Interviewer: A tryptophan on one of the target's helices faces the binder, with a valine and a methionine nearby. That target is the crossover junction endodeoxyribonuclease RusA from Alphaproteobacteria, and the binder is a nanobody, numbered sequentially along its chain.

The target sequence is: MVARMITVDLPFPPSVNNLFRNAQKGRVKTERYAEWANVAGWMLKSQKPGRVEGKFALALVVQRKDNRKRDIGNLLKAVEDLLVEHGVIQDDSLAERIHIAWGEAPEGCRVTVGAVS

The starting nanobody is: QVQLVESGGGSVQAGGSLRLSCAASGQNFIIDLMGWFRQAPGKEREGVAALWYSTGRTYYADSVKGRFTVSLDNAKNTVYLQMNSLKPEDTALYYCAAYALDLDDPDDPDGPFYWGQGTQVTVSA

Folding the sequences together gives this model.
């Protein structure tokens, strides 16, 4: 279903630094990333989000897990790729605005995607 | 580290019930999510039911809605799966899973998924 705005909750995403590792055949997904994508994909589908067509704005609110240092900017890639894989957005190049913040997302992270006309 | 111990599998006639348990143990960890996945012979592992620790929100596969119930005993760090109206199609190896953060591992701040060894459920026609 095409929607103007979609909000979903996903498990805390892996950092972009932990998505791939070097292997004999080039870069491959880490086990951690593959497992996260599998479970998060199932949860995404279970929320029946629909899709946003065309250009979009994206907001990502991430729950702090503890006091460890984390680069919040590194938490976007896995989420965007998941949304593309499941057809919630067509392509991450259609993003017109992205906001990422620490905040209240007790189920890991909360992603809101809205159509930009 | 988190260790998961499953129990409650077995054989049952179609229409019967079983209850699975999974206890999480270890030191200095935070669990975000616990749930159940299953794998039948020749098929890929699929999600069955899961529950968020923080909110109590539950997720179910469409094929089990209305028949299976996931629940949590926070005091024991134990998740349960009550399986009613079982069908031969429910036959599979059932795995408990937890999305958890090991507070003693400084090199892995995102936390991995932890898995149990699996418990077999067999439903006869």
């Amino acid at each position: 279903m095409v929607a103007r705005m979609i909000t979903v909750d996903l498990p805390f995403p892996p950092s972009v630094n932990n998505l791939f590792r070097n292997a004999q055949k080039g870069r491959v997904k880490t086990e951690r990333y593959a497992e996260w994508a599998n479970v998060a994909g199932w949860m995404l589908k279970s929320q029946k989000p629909g899709r946003v067509e065309g250009k979009f704005a994206l907001a990502l609110v991430v729950q702090r897990k503890d006091n460890r240092k984390r680069d919040i900017g590194n938490l976007l890639k896995a989420v965007e790729d998941l949304l593309v894989e499941h057809g919630v957005i067509q392509d991450d190049s259609l993003a017109e605005r992205i906001h990422i913040a620490w905040g209240e997302a007790p189920e890991g992270c909360r992603v809101t995607v809205g159509a930009v006309s | 580290q988190v260790q998961l111990v499953e129990s409650g599998g077995g054989s049952v006639q179609a229409g019967g019930s079983l209850r699975l348990s999974c206890a999480a143990s270890g030191q200095n960890f935070i669990i975000d999510l616990m749930g159940w996945f299953r794998q039948a012979p020749g098929k890929e592992r699929e999600g069955v039911a899961a529950l968020w620790y923080s909110t109590g929100r539950t997720y179910y596969a469409d094929s089990v809605k209305g028949r299976f119930t996931v629940s949590l005993d926070n005091a024991k760090n134990t998740v349960y799966l009550q399986m009613n109206s079982l069908k031969p199609e429910d036959t599979a190896l059932y795995y408990c899973a937890a999305y958890a953060l090991d507070l003693d591992d400084p090199d892995d701040p995102d936390g991995p998924f932890y898995w149990g060894q699996g418990t077999q459920v067999t439903v006869s026609a």

What surrounds that tryptophan?

Designer: It is the target's Trp42, part of a helical face with Trp36, Val39 and Met43. The site also includes loops carrying Pro11 and Phe12, Pro106 and Glu107, and a charged stretch from Lys65 to Arg70. Every structure and binding effect here comes from computation, with no measurement behind it.

Interviewer: The first round is D108S. In the nanobody's CDR3, Asp108 forms a salt bridge with the target's Arg32.

Designer: The ranking hardly moves, so the starting design stays. Serine only grazes Arg32 and the target's Arg68, which suggests the salt bridge contributes little.

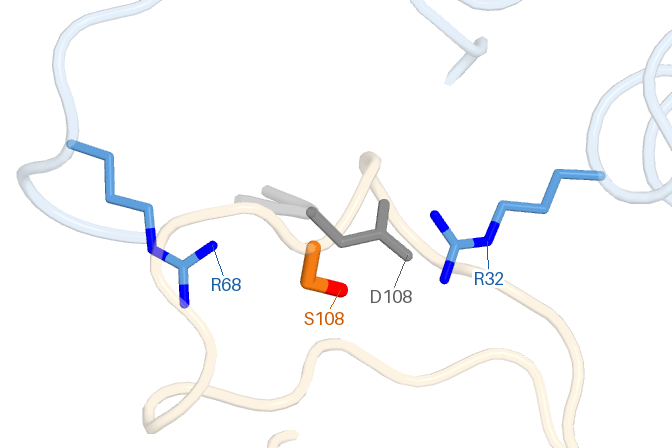
D108S beside the target's Arg32 and Arg68, with the old side chain gray, the new one orange and target residues blue. Each close-up shows one of several predicted models, with close polar atoms joined by dashes; the text follows the consensus of the predictions, so the two can differ.

Interviewer: What about D108Q+D110I+F113Y? Besides Asp108, that replaces Asp110, which hydrogen-bonds to the target's Asn18 and Ser15 backbone, and Phe113, which lies against its Glu35, Trp36 and Val39.

Designer: It ranks far lower, and no reliable binding arrangement emerges. Isoleucine cannot make aspartate's side-chain hydrogen bonds, a plausible cause, but the three mutations aren't separated.

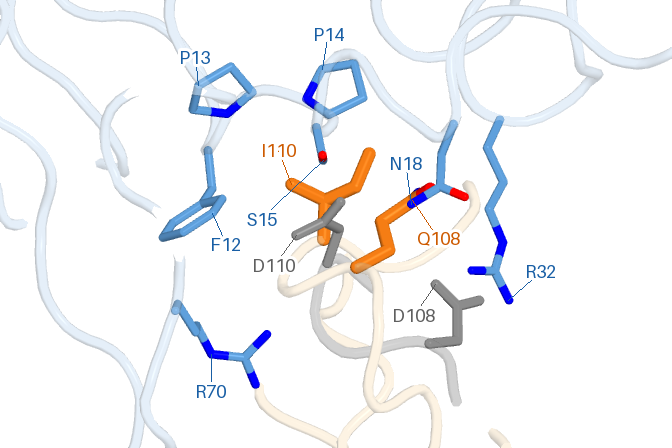
D108Q+D110I with the target's Pro14, Ser15, Asn18 and Arg32.

Interviewer: T55V is in CDR2, where Thr55 rests against the target's Pro106 and Glu107 and hydrogen-bonds to the glutamate.

Designer: This is predicted to weaken binding greatly, and the nanobody can't be placed with confidence. Valine is about threonine's size but has a methyl in place of the hydroxyl, so I infer that the hydrogen bond matters.

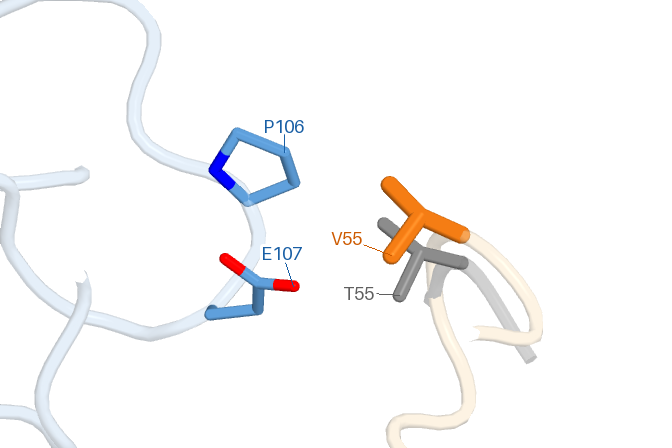
T55V with the target's Pro106 and Glu107.

Interviewer: And P112A? Pro112, in CDR3, only brushes the target's Arg32.

Designer: It ranks far higher and becomes the best design so far. Alanine has just as little contact, but elsewhere the binder's Ile30 reaches the target's Lys65, Leu33 reaches Pro11, and Asp108 hydrogen-bonds to Asn18. Asp110 loses a backbone bond to Lys65. Removing proline's rigid ring may let the loop settle differently.

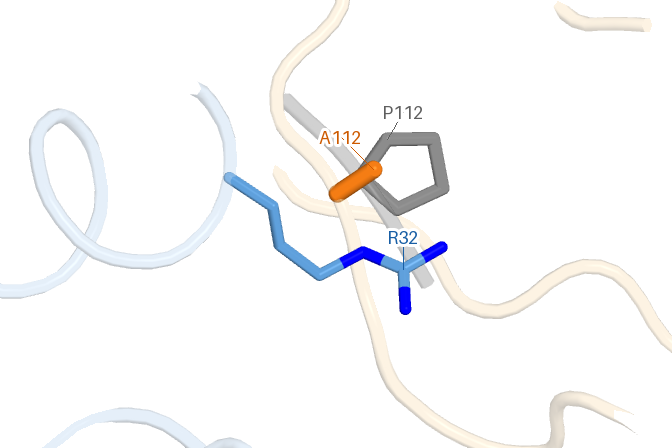
P112A near the target's Arg32.

Interviewer: On that background comes P109D. Pro109 sits against the target's Arg68 and Arg70, its backbone hydrogen-bonded to Arg70.

Designer: Predicted binding is about the same, and the proline stays. Aspartate keeps the backbone bond and forms a salt bridge with Arg68. However, the new Ile30 and Leu33 contacts disappear, so gains and losses may cancel.

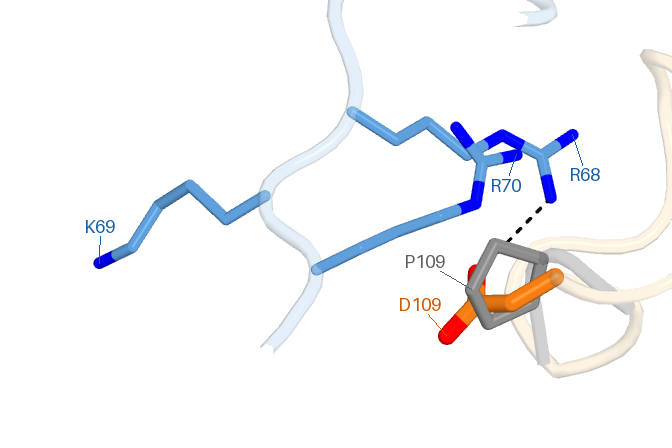
P109D with the target's Arg68, Lys69 and Arg70.

Interviewer: D32N+W52F+G111F involves all three CDRs. Asp32 pairs with the target's Lys65, Trp52 contacts its Leu10, Pro11, Met43 and Glu107, and Gly111's backbone hydrogen-bonds to its Arg32.

Designer: Together they are predicted to strengthen binding, and all three join P112A in the best design so far. Asn32 hydrogen-bonds to the backbone of the target's Phe12 and Glu107. Phe52 keeps the tryptophan's partners except Leu10, while Phe111 nestles against Phe12 and Lys65. Extra nonpolar contact and backbone bonds could both help, but no mutation can be credited alone.

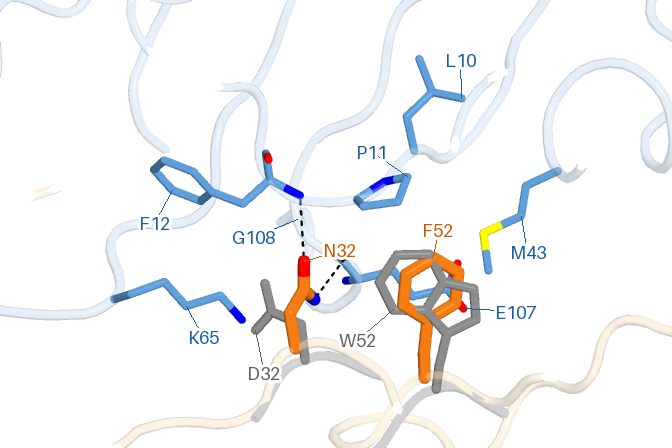
D32N+W52F with the target's Pro11, Phe12, Met43, Lys65 and Glu107.

Interviewer: How does Y59F fare? Tyr59, in CDR2, covers the target's Trp42, Met43 and Ser46 and hydrogen-bonds to Gln47.

Designer: It ranks about level, so tyrosine remains. Phenylalanine touches all those residues without making the hydrogen bond, so this hydroxyl appears dispensable.

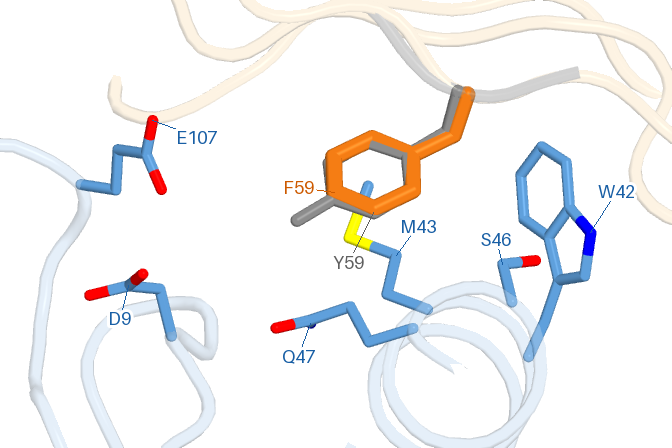
Y59F with the target's Trp42, Met43, Ser46 and Gln47.

Interviewer: In L101Y, the outgoing CDR3 leucine only skims the target's Asp66, Arg68 and Arg70.

Designer: There is no real change in rank, and it isn't kept. Tyrosine leans on Lys65 and Asp66 and hydrogen-bonds to Asp66 and Arg70. Meanwhile, the binder's Asp102 and Asp105 lose their backbone bonds to Arg68, so the loop seems to trade one hold for another.

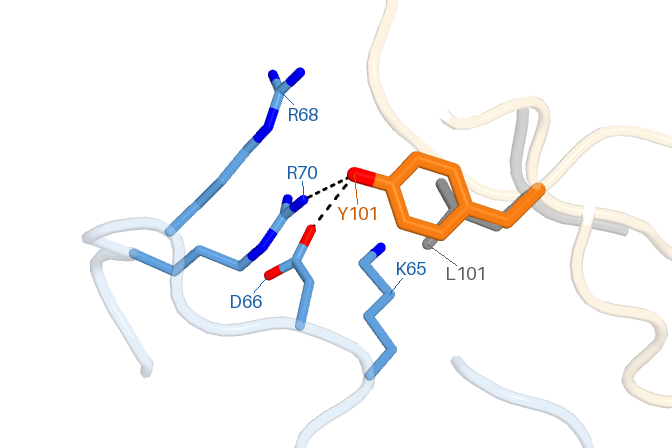
L101Y with the target's Lys65, Asp66, Arg68 and Arg70.

Interviewer: Now F113A. The Phe113 ring still lies across the target's Glu35, Trp36 and Val39.

Designer: A large weakening of binding is predicted. Alanine reaches only Glu35, and the binder's Phe37 and Tyr59 both lose the target's Trp42. The ring probably fills a hydrophobic patch and helps seat the nanobody along the helix.

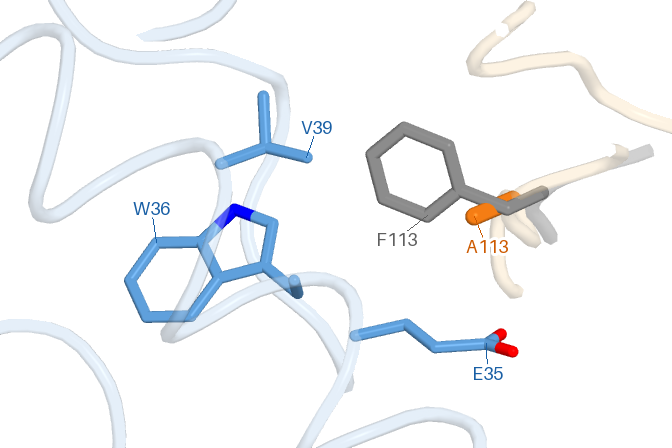
F113A with the target's Glu35, Trp36 and Val39.

Interviewer: Y59A returns to the tyrosine that contacts the target's Trp42, Met43, Ser46 and Gln47.

Designer: This one ranks lower. Only the Met43 contact survives. The binder's Phe37 also leaves Trp42, and its Arg57 loses a salt bridge to the target's Asp9. Since phenylalanine is tolerated here, the ring's broad surface is likely what counts.

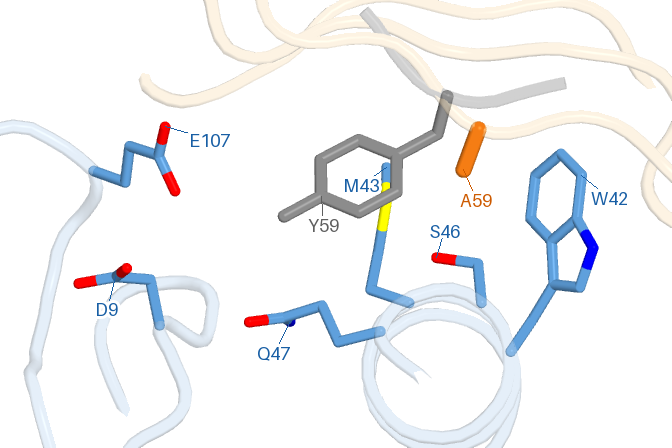
Y59A with the target's Asp9, Trp42, Met43, Ser46 and Gln47.

Interviewer: What happens with I30V? Ile30, in CDR1, now has only a faint contact with the target's Lys65.

Designer: The two designs rank alike, and isoleucine stays. Valine is equally peripheral, so one carbon fewer probably matters little.

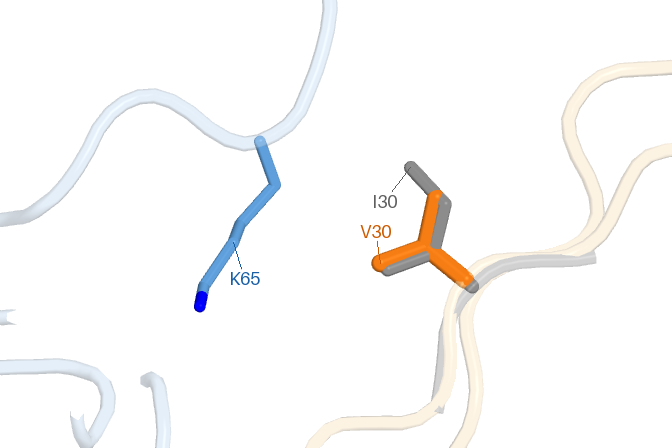
I30V near the target's Lys65.

Interviewer: Take I30D+P109L+F113H. Ile30 is at the fringe by the target's Lys65, Pro109 holds its Arg70, and Phe113 covers the patch around its Trp36.

Designer: The combination is predicted to weaken binding. Asp30 gains a salt bridge with Lys65, but Leu109 touches Arg70 without the backbone bond, and His113 keeps only Glu35. That resembles Ala113, making the more polar histidine a suspect, though it isn't isolated.

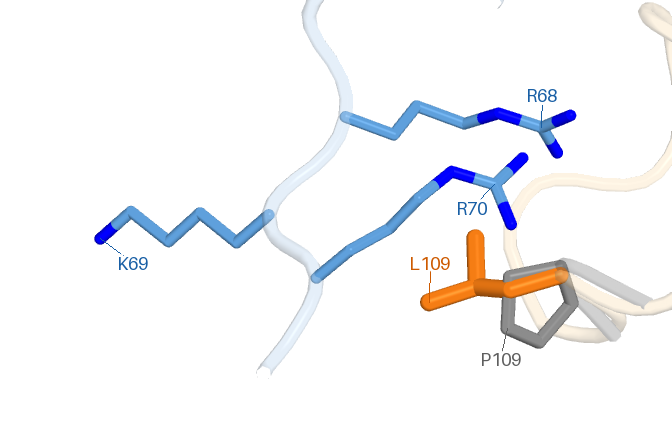
P109L with the target's Arg68, Lys69 and Arg70.

Interviewer: And L103M, where the CDR3 leucine rests against the target's Asp66?

Designer: Predicted binding holds steady, so leucine is retained. Methionine makes the same contact, as one might expect from a nonpolar side chain of similar size.

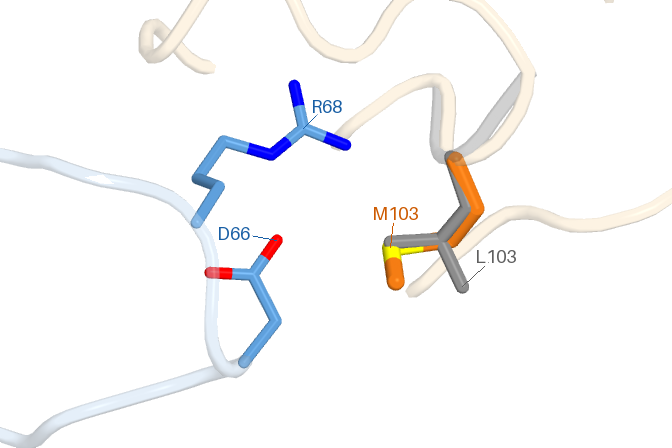
L103M with the target's Asp66 and Arg68.

Interviewer: Consider N32Y+L101K+F113I. Asn32 bonds to the target's backbone at Phe12 and Glu107, Leu101 skirts the charged loop, and Phe113 contacts Glu35, Trp36 and Val39.

Designer: It ranks far lower. Tyr32 bonds to the backbone from Pro106 to Gly108 but gives up Phe12, and the binder's Leu33 and Phe52 lose the target's Pro11. Lys101 pairs with Asp66 yet sits close to the like charges of Arg68 and Arg70. Ile113 misses Trp36. Any of these could contribute.

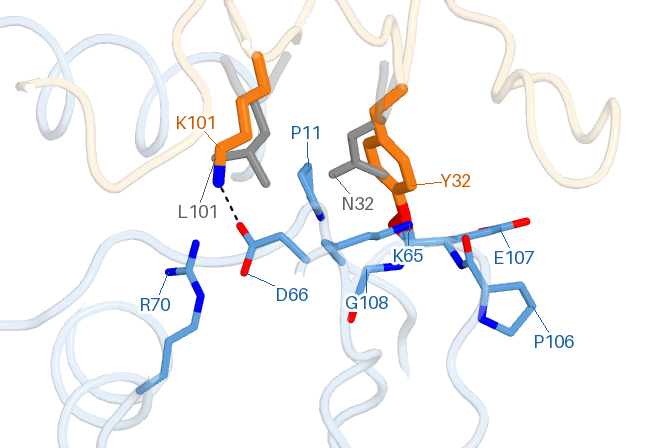
N32Y+L101K with the target's Pro11, Asp66, Arg70 and Pro106 to Gly108.

Interviewer: What of N32V+A50Y+S54N? Asn32 has those same backbone bonds. In CDR2, Ala50 touches the target's Trp42, and Ser54 hydrogen-bonds to its Pro106 backbone.

Designer: Binding is predicted to weaken sharply. Val32 loses the hydrogen bonds and just contacts the target's Lys65, while Asn54 preserves serine's interactions. Tyr50 meets Val39 and Trp42, but the binder's Phe37 loses Trp42, and Leu33 loses Pro11 and Met43. The bulky tyrosine may crowd the interface, though the valine could also be responsible.

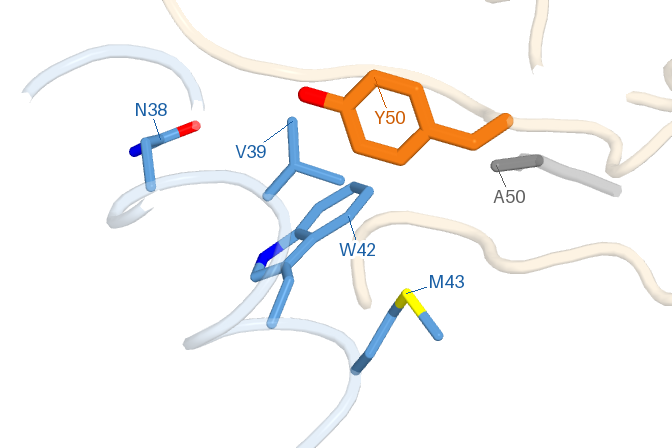
A50Y with the target's Asn38, Val39, Trp42 and Met43.

Interviewer: Which design comes out best overall?

Designer: The one carrying D32N+W52F+G111F+P112A. It ranks far higher than the start, and its interface is predicted with confidence.

Its sequence is: QVQLVESGGGSVQAGGSLRLSCAASGQNFIINLMGWFRQAPGKEREGVAALFYSTGRTYYADSVKGRFTVSLDNAKNTVYLQMNSLKPEDTALYYCAAYALDLDDPDDPDFAFYWGQGTQVTVSA

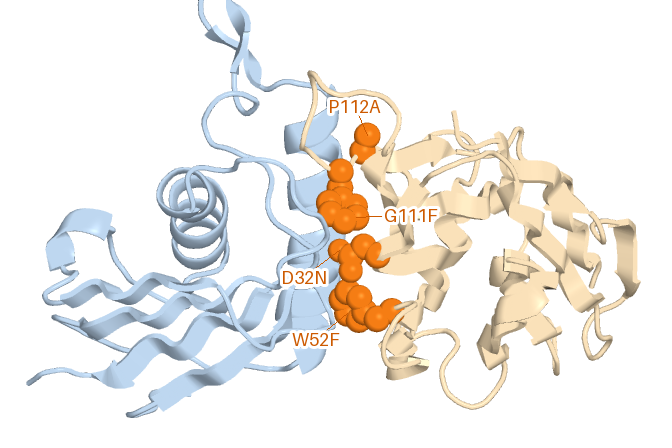
The final complex, with the target pale blue, the binder pale orange and side chains that differ from the start as orange spheres.

Interviewer: So what does this target want from a binder?

Designer: The predictions favor aromatic rings against its helical face: phenylalanine at binder position 113 over Trp36 and Val39, and tyrosine or phenylalanine at 59 over Trp42 and Met43. They also favor threonine at 55, hydrogen-bonded to the target's Glu107, and alanine over proline at 112. The binder's Asn32, Phe52 and Phe111, around the target's Pro11 and Phe12, are supported as a set. Its Phe37, Arg57 and Tyr99 make contacts too, but are never varied.

New salt bridges to the target's Lys65 to Arg70 loop bring no predicted net gain in these designs, and binder positions 30, 101, 103, 108 and 109 each tolerate a substitution. Avoid trimming away the rings at 59 and 113 or removing the hydroxyl at 55. On weaker evidence, from combined mutations only, keep position 50 small and leave Asn32 and Asp110 in place.